# Design review: a minibinder for a pyridoxamine 5'-phosphate oxidase domain protein

The target is a pyridoxamine 5'-phosphate oxidase N-terminal domain-containing protein from Streptosporangiales.

Target sequence: MASGKRDKIKMSPEEIAAFLDESFKVQVATIGKDGEPHLVTMFYALLEGRIAFTTYRSSQKVLNLRRDPTMTCLVEDGVQYSELRGVALYGTGRIVEDMDELMKVGVVVGSRMAGLPVPKVGEPVDPAFAEGVRQAMSKRVLVVMEPDRIVSWDHAKA

Starting binder sequence: MEKLVRMMTISKDPKVLKKVKKAAEKLLKKFKKDGFLAEVEKDKDMKNVFYFAMNLVGWSNAGYGGLTEEEMYKHIKRLTIDLMKQ

Backbone model:
Amino acid sequence: MASGKRDKIKMSPEEIAAFLDESFKVQVATIGKDGEPHLVTMFYALLEGRIAFTTYRSSQKVLNLRRDPTMTCLVEDGVQYSELRGVALYGTGRIVEDMDELMKVGVVVGSRMAGLPVPKVGEPVDPAFAEGVRQAMSKRVLVVMEPDRIVSWDHAKA
Amino acid sequence: MEKLVRMMTISKDPKVLKKVKKAAEKLLKKFKKDGFLAEVEKDKDMKNVFYFAMNLVGWSNAGYGGLTEEEMYKHIKRLTIDLMKQ
């Protein structure tokens, strides 16, 4: 039983993938110790199609995820109502401590944050540069969004 | 200063490495003059993040081009500050 209007503006899986690929900021919600919502904006990359970001292992969002992996992500854009688009992802945040995976995302996220041309995730780099990246990221972890349910909207389809 | 320059190895091509290291030296002089390098030196983590920002911007410009020295200076400074918040 689908709403006619919600079905009209829903994105296809291909449209969701394209939207996430062209966007670069995500709102990340985690569950605090007393159930309080914790919400931050993160720059992200797509790691094998999944939202991923680097962050300090001591950050509140990581502490929250280690206790309760529940995570919700929202990526949206648009100014005028008829231009609004969004994807909400409900699921869990997987903490990855593998430095090789973290560095792949870190280079992409850094480029986006700096407003530089964005390399592809996993693009080969000189081993000496990779060592510098590893040093810079030594206090961080990678968080990967593992979605159970995705909701989307593109008002241009209305 | 010398450690920072040594860590700016982003290519196997000696010609590219020479250009990147020369640009890095000029940028470090600017960061020293404006006091930012002193701020970076106060915090080991900020220093590591600064190394990353220097290398990333240098690597990006060596590969893609199109950045003036002033733009690289601005990108490195902003990225260092912003990444410390993530």
């Amino acid at each position: 039983m689908a709403s006619g209007k919600r079905d009209k503006i829903k994105m296809s899986p291909e449209e969701i993938a394209a939207f996430l690929d062209e966007s670069f900021k995500v709102q990340v919600a985690t569950i605090g110790k007393d159930g309080e919502p914790h919400l931050v904006t993160m720059f992200y990359a797509l790691l094998e199609g999944r939202i991923a970001f680097t962050t300090y292992r001591s950050s509140q969002k990581v502490l929250n995820l280690r206790r309760d992996p529940t995570m919700t992500c929202l990526v949206e854009d648009g100014v005028q109502y008829s231009e609004l688009r969004g994807v909400a992802l409900y699921g869990t945040g997987r903490i990855v401590e593998d430095m090789d995976e973290l560095m792949k995302v870190g280079v992409v996220v850094g480029s986006r944050m700096a407003g530089l041309p964005v390399p592809k995730v996993g693009e080969p780099v000189d081993p000496a540069f990779a060592e510098g990246v590893r040093q810079a990221m030594s206090k961080r972890v990678l968080v990967v969004m593992e979605p159970d349910r995705i909701v989307s909207w593109d008002h241009a389809k209305a | 200063m010398e450690k920072l320059v040594r860590m700016m190895t982003i290519s196997k091509d000696p010609k590219v490495l020479k250009k990147v290291k020369k640009a890095a030296e000029k940028l470090l002089k600017k960061f020293k003059k404006d006091g930012f390098l002193a701020e970076v030196e106060k915090d080991k983590d900020m220093k590591n993040v600064f190394y990353f920002a220097m290398n990333l911007v240098g690597w990006s410009n060596a590969g893609y081009g199109g950045l003036t020295e002033e733009e690289m200076y601005k990108h490195i400074k902003r990225l260092t500050i912003d990444l410390m918040k993530q």

All structures and outcomes here are computed predictions, and none has been confirmed by experiment.

## 1. N48->Y

Swapping binder N48->Y reduces predicted binding. In the starting design, N48 sits on helix 4 and only grazes target Q135 and A136. With tyrosine there, the binder cannot be placed reliably on the target. One plausible reading is that this edge of the site has room for a short polar side chain but not for an aromatic ring. The starting design remains the parent sequence.

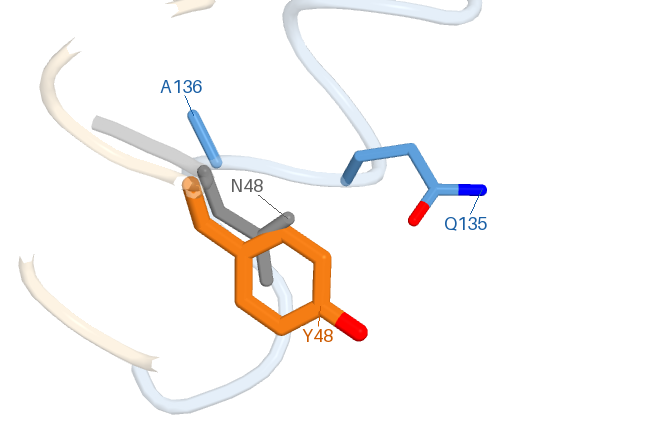
Binder N48->Y beside target Q135 and A136, with the old side chain in gray, the new one in orange and target residues in blue. Here and below, any dashes link polar atoms that lie close in one sampled model; the text follows the consensus of the predictions, so the two can differ.

## 2. N55->G

With N55->G on binder helix 4, predicted binding is improved. The asparagine rests against target F129, which the glycine hardly reaches. Nearby, binder V57 and S60 come to pack on target L116, while binder H75 loses its contact with that leucine.

Glycine usually costs a helix some stability, but removing a polar amide from beside an aromatic ring may let helix 4 settle more comfortably against this hydrophobic surface. G55 is carried forward in the parent sequence.

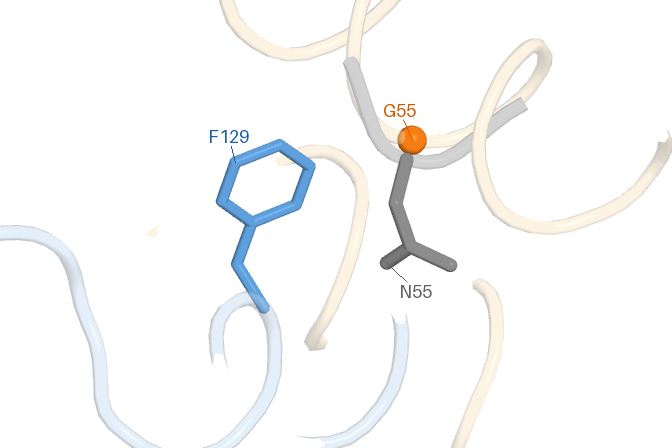
Binder N55->G next to target F129.

## 3. K3->Q and L67->I

The mutant combining K3->Q and L67->I is a poorer predicted binder than the parent sequence. On binder helix 1, K3 has no consistent partner, and Q3 just brushes target A128. Binder loop position 67 skims target L116 as either leucine or isoleucine.

Elsewhere, binder M7, F52 and H75 gain packing on target G132, M137 and L116, respectively. The contacts do not explain the decline, and neither swap is kept.

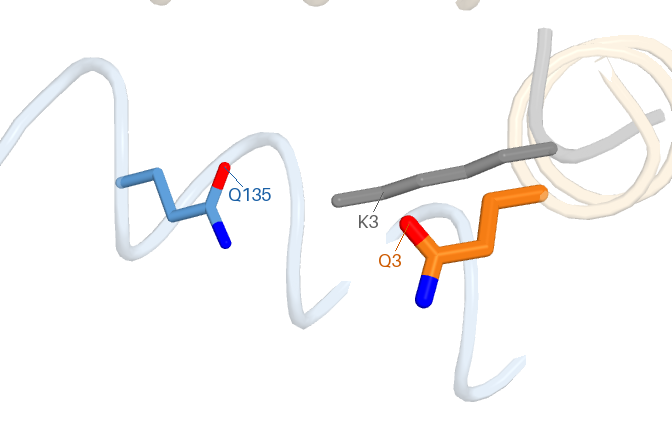
Binder K3->Q, shown with target Q135.

## 4. I10->L and D45->S

Together, I10->L and D45->S are predicted to destabilize the complex severely. In the parent sequence, loop residue I10 lies against target D126, while D45 on helix 4 hydrogen-bonds to target Y56 and packs against both Y56 and K139. The mutant has no dependable bound arrangement.

Serine is shorter than aspartate and uncharged, so it may miss the tyrosine and complement the lysine less well. That makes D45->S the likelier cause, although its effect cannot be separated from the more conservative loop swap. Both are dropped.

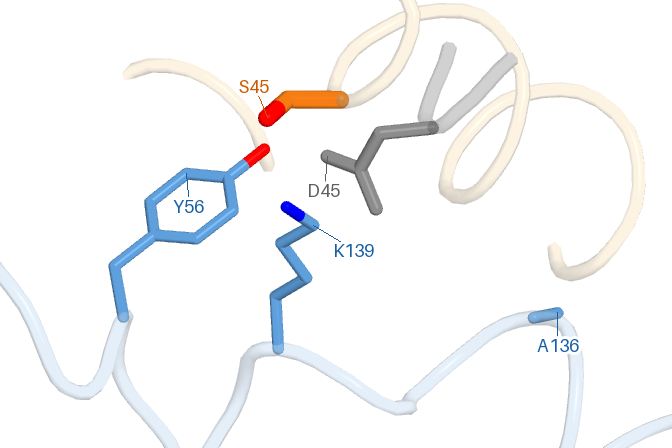
Binder D45->S with target Y56, A136 and K139.

## 5. S60->I and L83->V

Predicted binding is reduced when S60->I is paired with L83->V. Before the swaps, S60 on binder helix 4 touches target L116. L83 on binder helix 5 packs against target M113 and R140, and its backbone hydrogen-bonds to that arginine. Afterward, the binder's position is too uncertain to assign contacts.

Both new side chains branch at the beta carbon, which helices tend to disfavor. Isoleucine could also crowd target L116, and valine could fall short of target M113. Either swap may be responsible, and the parent sequence stays as it is.

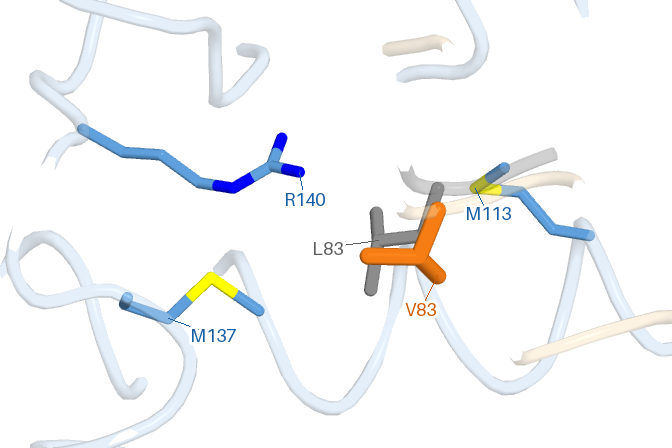
Binder L83->V among target M113, M137 and R140.

## 6. N48->L and S60->V

The helix 4 swaps N48->L and S60->V give a much poorer predicted binder. In the parent sequence, N48 now packs against target Q135, and S60 against target L116. No well-defined complex emerges for the mutant.

Each position has now appeared in an earlier setback, also with a larger, more hydrophobic side chain. This suggests that compact polar residues suit these spots, though the pairing leaves each swap's share unknown. Neither is retained.

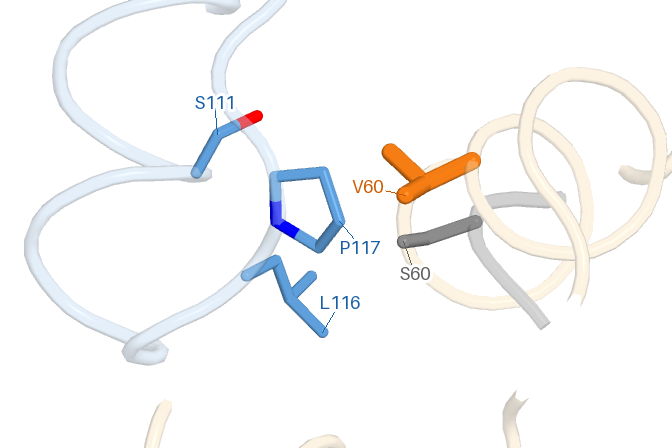
Binder S60->V near target S111, L116 and P117.

## 7. Q86->Y

At the binder's C terminus, Q86->Y sharply reduces predicted binding. The glutamine tucks against target M42 and M113, and its side chain hydrogen-bonds to the backbone of target F43. Its own backbone bonds to target T55 and to the backbone of target Y56.

The tyrosine mutant cannot be docked with confidence. A slender, flexible amide can reach backbone groups on the target's strands in a way that a rigid phenol ring probably cannot. Because the swap is made alone, the loss traces directly to position 86, and the parent sequence keeps its glutamine.

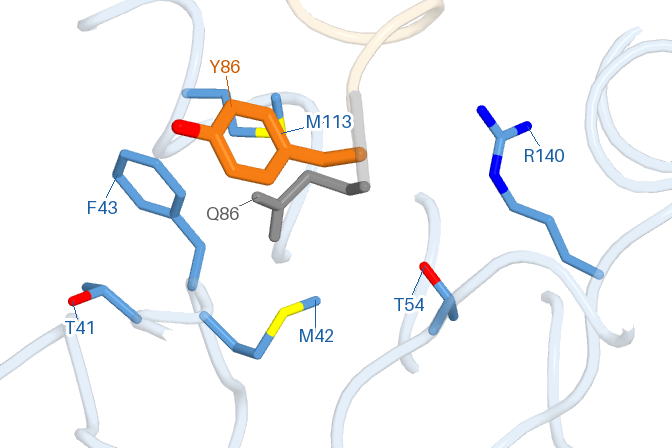
Binder Q86->Y with target T41, M42, F43, T54, M113 and R140.

## 8. I10->R and L79->V

Combining I10->R with L79->V leaves predicted binding essentially unchanged. Binder I10 touches target D126, whereas R10 finds no lasting partner despite its opposite charge. On binder helix 5, L79 spans target G110, M113 and A114, and the shorter valine reaches only A114.

New hydrogen bonds run from binder R78 to the backbone of target A114 and from binder Q86 to the backbone of target T54, while binder R6 leaves target A128. The added bonds may offset the lost packing. The swaps are not carried forward.

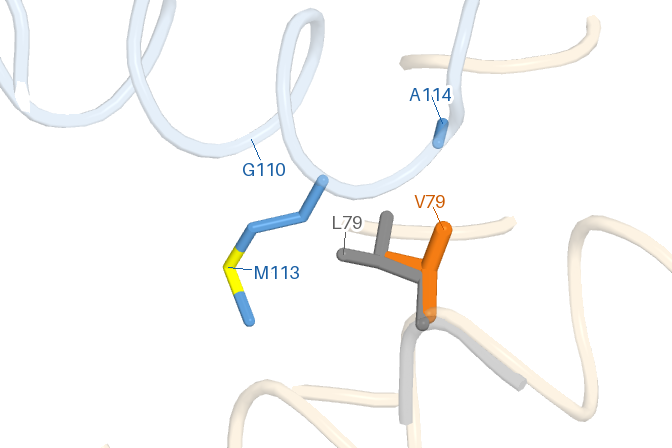
Binder L79->V facing target G110, M113 and A114.

## 9. D45->Y and L56->S

The pair D45->Y and L56->S, both on binder helix 4, is predicted to destabilize the complex greatly. In the parent sequence, D45 engages target Y56 and K139, and L56 packs against target G110 and F129. The mutant yields no trustworthy binding geometry.

Tyrosine removes the negative charge at position 45, as serine does in mutant 4, and adds bulk. Serine at binder position 56 takes away a hydrophobic contact surface. Either change could account for the result, and both are discarded.

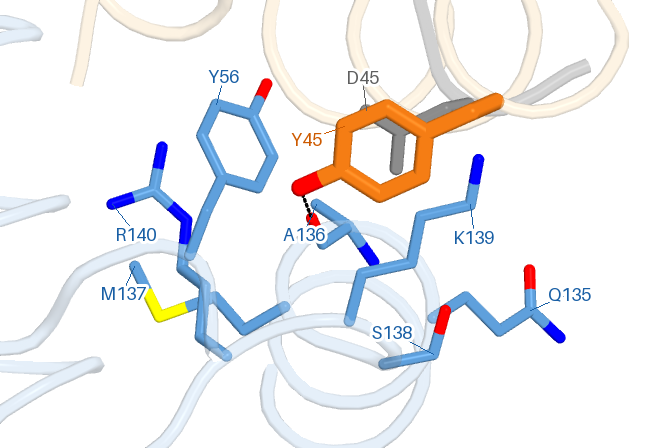
Binder D45->Y with target Y56 and the target stretch from Q135 to R140.

## 10. G63->K and H75->I

With G63->K and H75->I, predicted binding is greatly improved. G63 on binder helix 4 makes no regular contact, but lysine there forms a salt bridge with target E123. On binder helix 5, H75 hydrogen-bonds to the backbone of target A114, and isoleucine trades that bond for packing on the same alanine.

The surrounding interface adjusts too. Binder L56 gains target L116, binder W59 gains target P119, and binder Q86 bonds to the backbone of target T54. Binder R6 and V57 let go of target A128 and L116, respectively. Both the charge pair and the nonpolar match to alanine are plausible contributors, but neither is tested alone. K63 and I75 enter the parent sequence together.

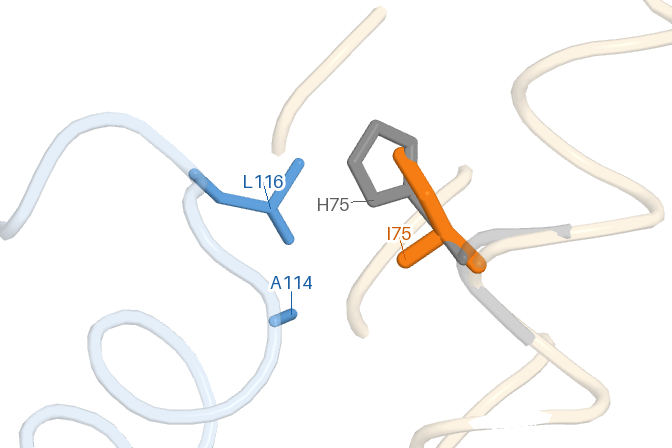
Binder H75->I beside target A114 and L116.

## 11. L79->K

The single swap L79->K makes a far poorer predicted binder. The leucine on binder helix 5 covers a nonpolar helical patch formed by target G110, M113 and A114. With lysine, the binder has no clear placement on the target.

The likely cost is burying a charge where nothing balances it. This agrees with mutant 8, in which valine, smaller but still hydrophobic, is tolerated alongside another swap. L79 stays.

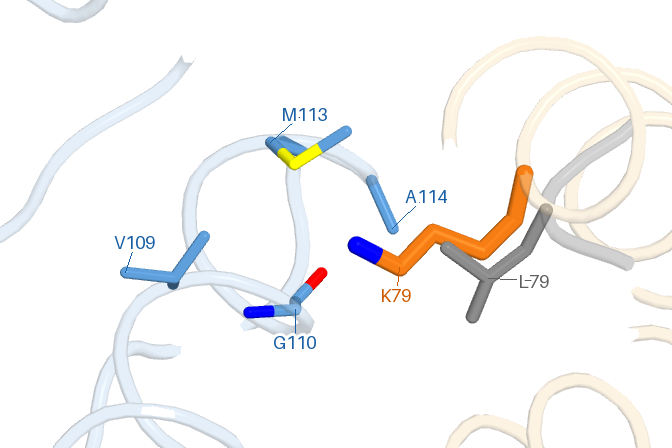
Binder L79->K with target V109, G110, M113 and A114.

## 12. D82->S and Q86->R

Predicted binding is strongly reduced by D82->S with Q86->R. Position 82 on binder helix 5 only grazes target M113, before and after. At binder position 86, arginine keeps the backbone pairing with target Y56 but loses the packing on target M42 and M113 and the hydrogen bonds to target F43, T54 and T55. Instead, its side chain bonds to the backbone of target T41, and its backbone to target R140.

Binder L79 also comes away from target G110 and M113, although binder M7 and F52 pick up target G132 and M137. The longer, charged arginine may fit poorly enough to shift helix 5, but a contribution from S82 cannot be excluded. The parent sequence is retained.

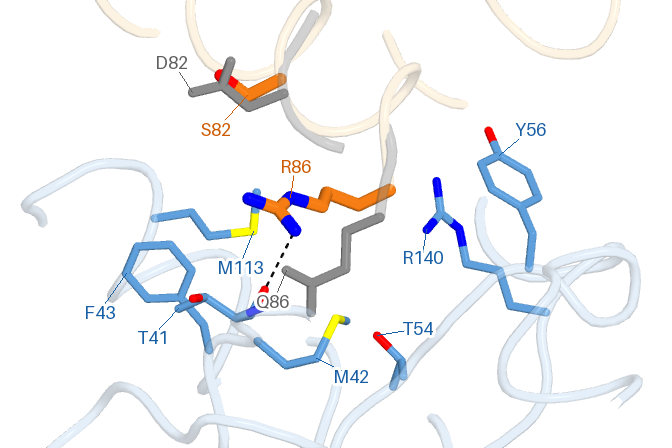
Binder Q86->R and D82->S with target T41, M42, F43, T54, Y56, M113 and R140.

## 13. D82->I and Q86->I

Introducing D82->I and Q86->I is predicted to destabilize the complex by a wide margin. Binder I82 packs on target M113, which the aspartate only skims. Binder I86, however, keeps just the contact with target M42 and none of the glutamine's hydrogen bonds.

Binder D45 also loses its hydrogen bond and packing with target Y56, forming a salt bridge with target K139 instead. Binder M7 moves from target A128 to G132, and binder R6 takes up A128. The extra hydrophobic contact apparently cannot replace the polar network at the C terminus, a reading that fits all the swaps tried at position 86. Neither isoleucine is adopted.

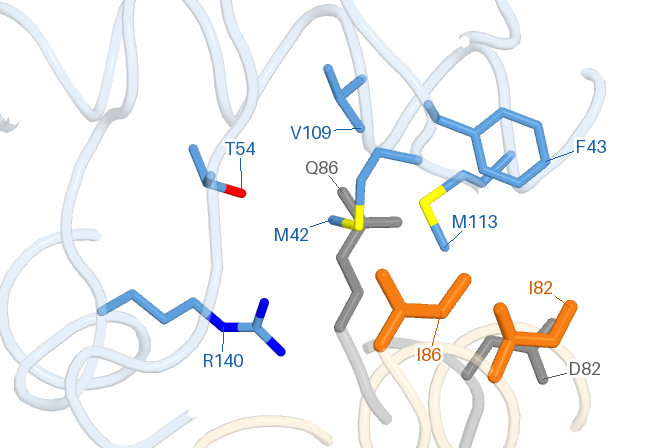
Binder Q86->I and D82->I with target M42, F43, T54, V109, M113 and R140.

## 14. I10->S and W59->Q

The mutant carrying I10->S and W59->Q is a better predicted binder. In the parent sequence, loop residue I10 now scarcely meets target D126, whereas serine packs against it. On binder helix 4, W59 lies across target P119, V125 and F129, and glutamine retains only F129.

A small hydroxyl-bearing residue is a reasonable neighbor for aspartate, and the tryptophan's broad packing appears dispensable in this combination. The contacts do not show whether glutamine helps or is merely tolerated. Both swaps join the parent sequence.

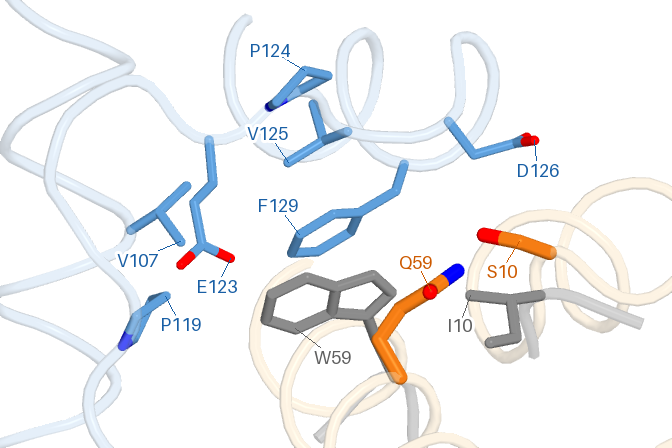
Binder W59->Q and I10->S with target V107, P119, E123, P124, V125, D126 and F129.

## 15. M7->L and N48->D

After M7->L and N48->D, predicted binding is about the same. M7 on binder helix 1 touches target A128 and F129, while leucine keeps only F129. Binder D48 packs on target Q135 as the asparagine does, and binder L83 gains packing on target R140.

Aspartate closely matches asparagine in size, which supports the idea that position 48 suits a short polar residue. With no clear gain, neither swap is kept.

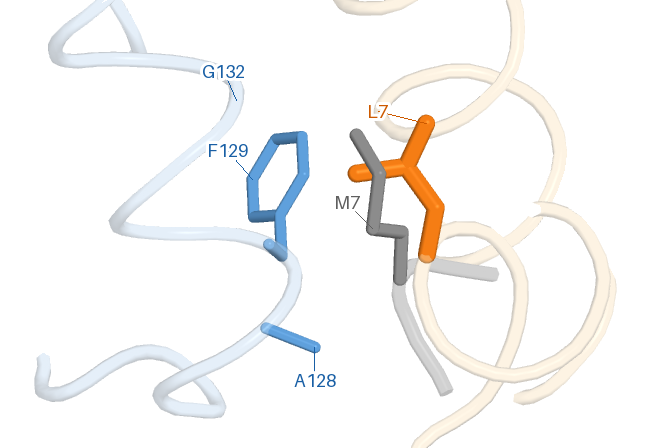
Binder M7->L near target A128, F129 and G132.

## The resulting design and what the target wants

The best design overall is mutant 14, which carries I10->S, N55->G, W59->Q, G63->K and H75->I. It is a far better predicted binder than the starting design, and its interface is modelled with confidence.

Final binder sequence: MEKLVRMMTSSKDPKVLKKVKKAAEKLLKKFKKDGFLAEVEKDKDMKNVFYFAMGLVGQSNAKYGGLTEEEMYKIIKRLTIDLMKQ

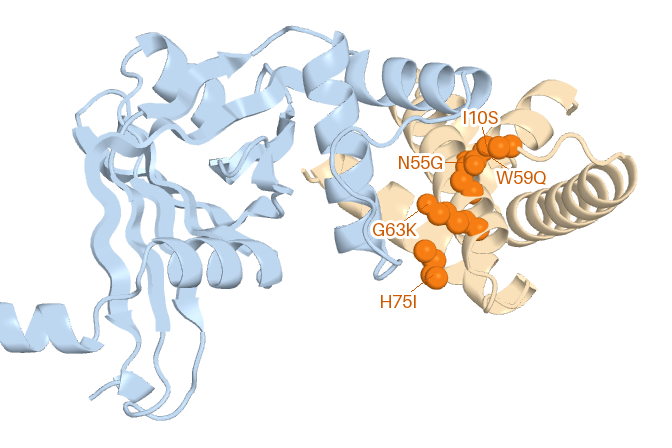
The whole final complex, with the target in pale blue, the binder in pale orange and side chains that differ from the start as orange spheres.

The predictions favor a hydrophobic center supplied by binder helices 4 and 5. Binder F52 packs on target G110, F129, V133 and A136, and binder L56 on target G110, L116 and F129. Binder I75, L79 and L83 cover the patch around target M113 and A114, supported by a hydrogen bond from binder R78 to the A114 backbone. Farther out, binder M7 meets target A128 and F129, and binder Y64 meets target P117. Binder F52, Y64 and R78 are never varied, so their roles rest on modelled contacts alone.

Around that center, the predictions favor specific polar partners. The clearest is glutamine at binder position 86, bonding to the backbone of target F43 and T54. Binder D45 beside target Y56 and K139, and binder K63 opposite target E123, also look valuable, though that evidence comes from paired swaps. On the binder, glycine is preferred to asparagine at 55, short polar residues appear to suit 10, 48 and 60, and 59 need not be aromatic.

The binder changes that the predictions most directly disfavor are lysine at 79 and tyrosine at 48 or 86. The paired swaps also argue, less conclusively, against other replacements for Q86, losing D45, shrinking L56 or L83, and placing a beta-branched hydrophobic residue at 60.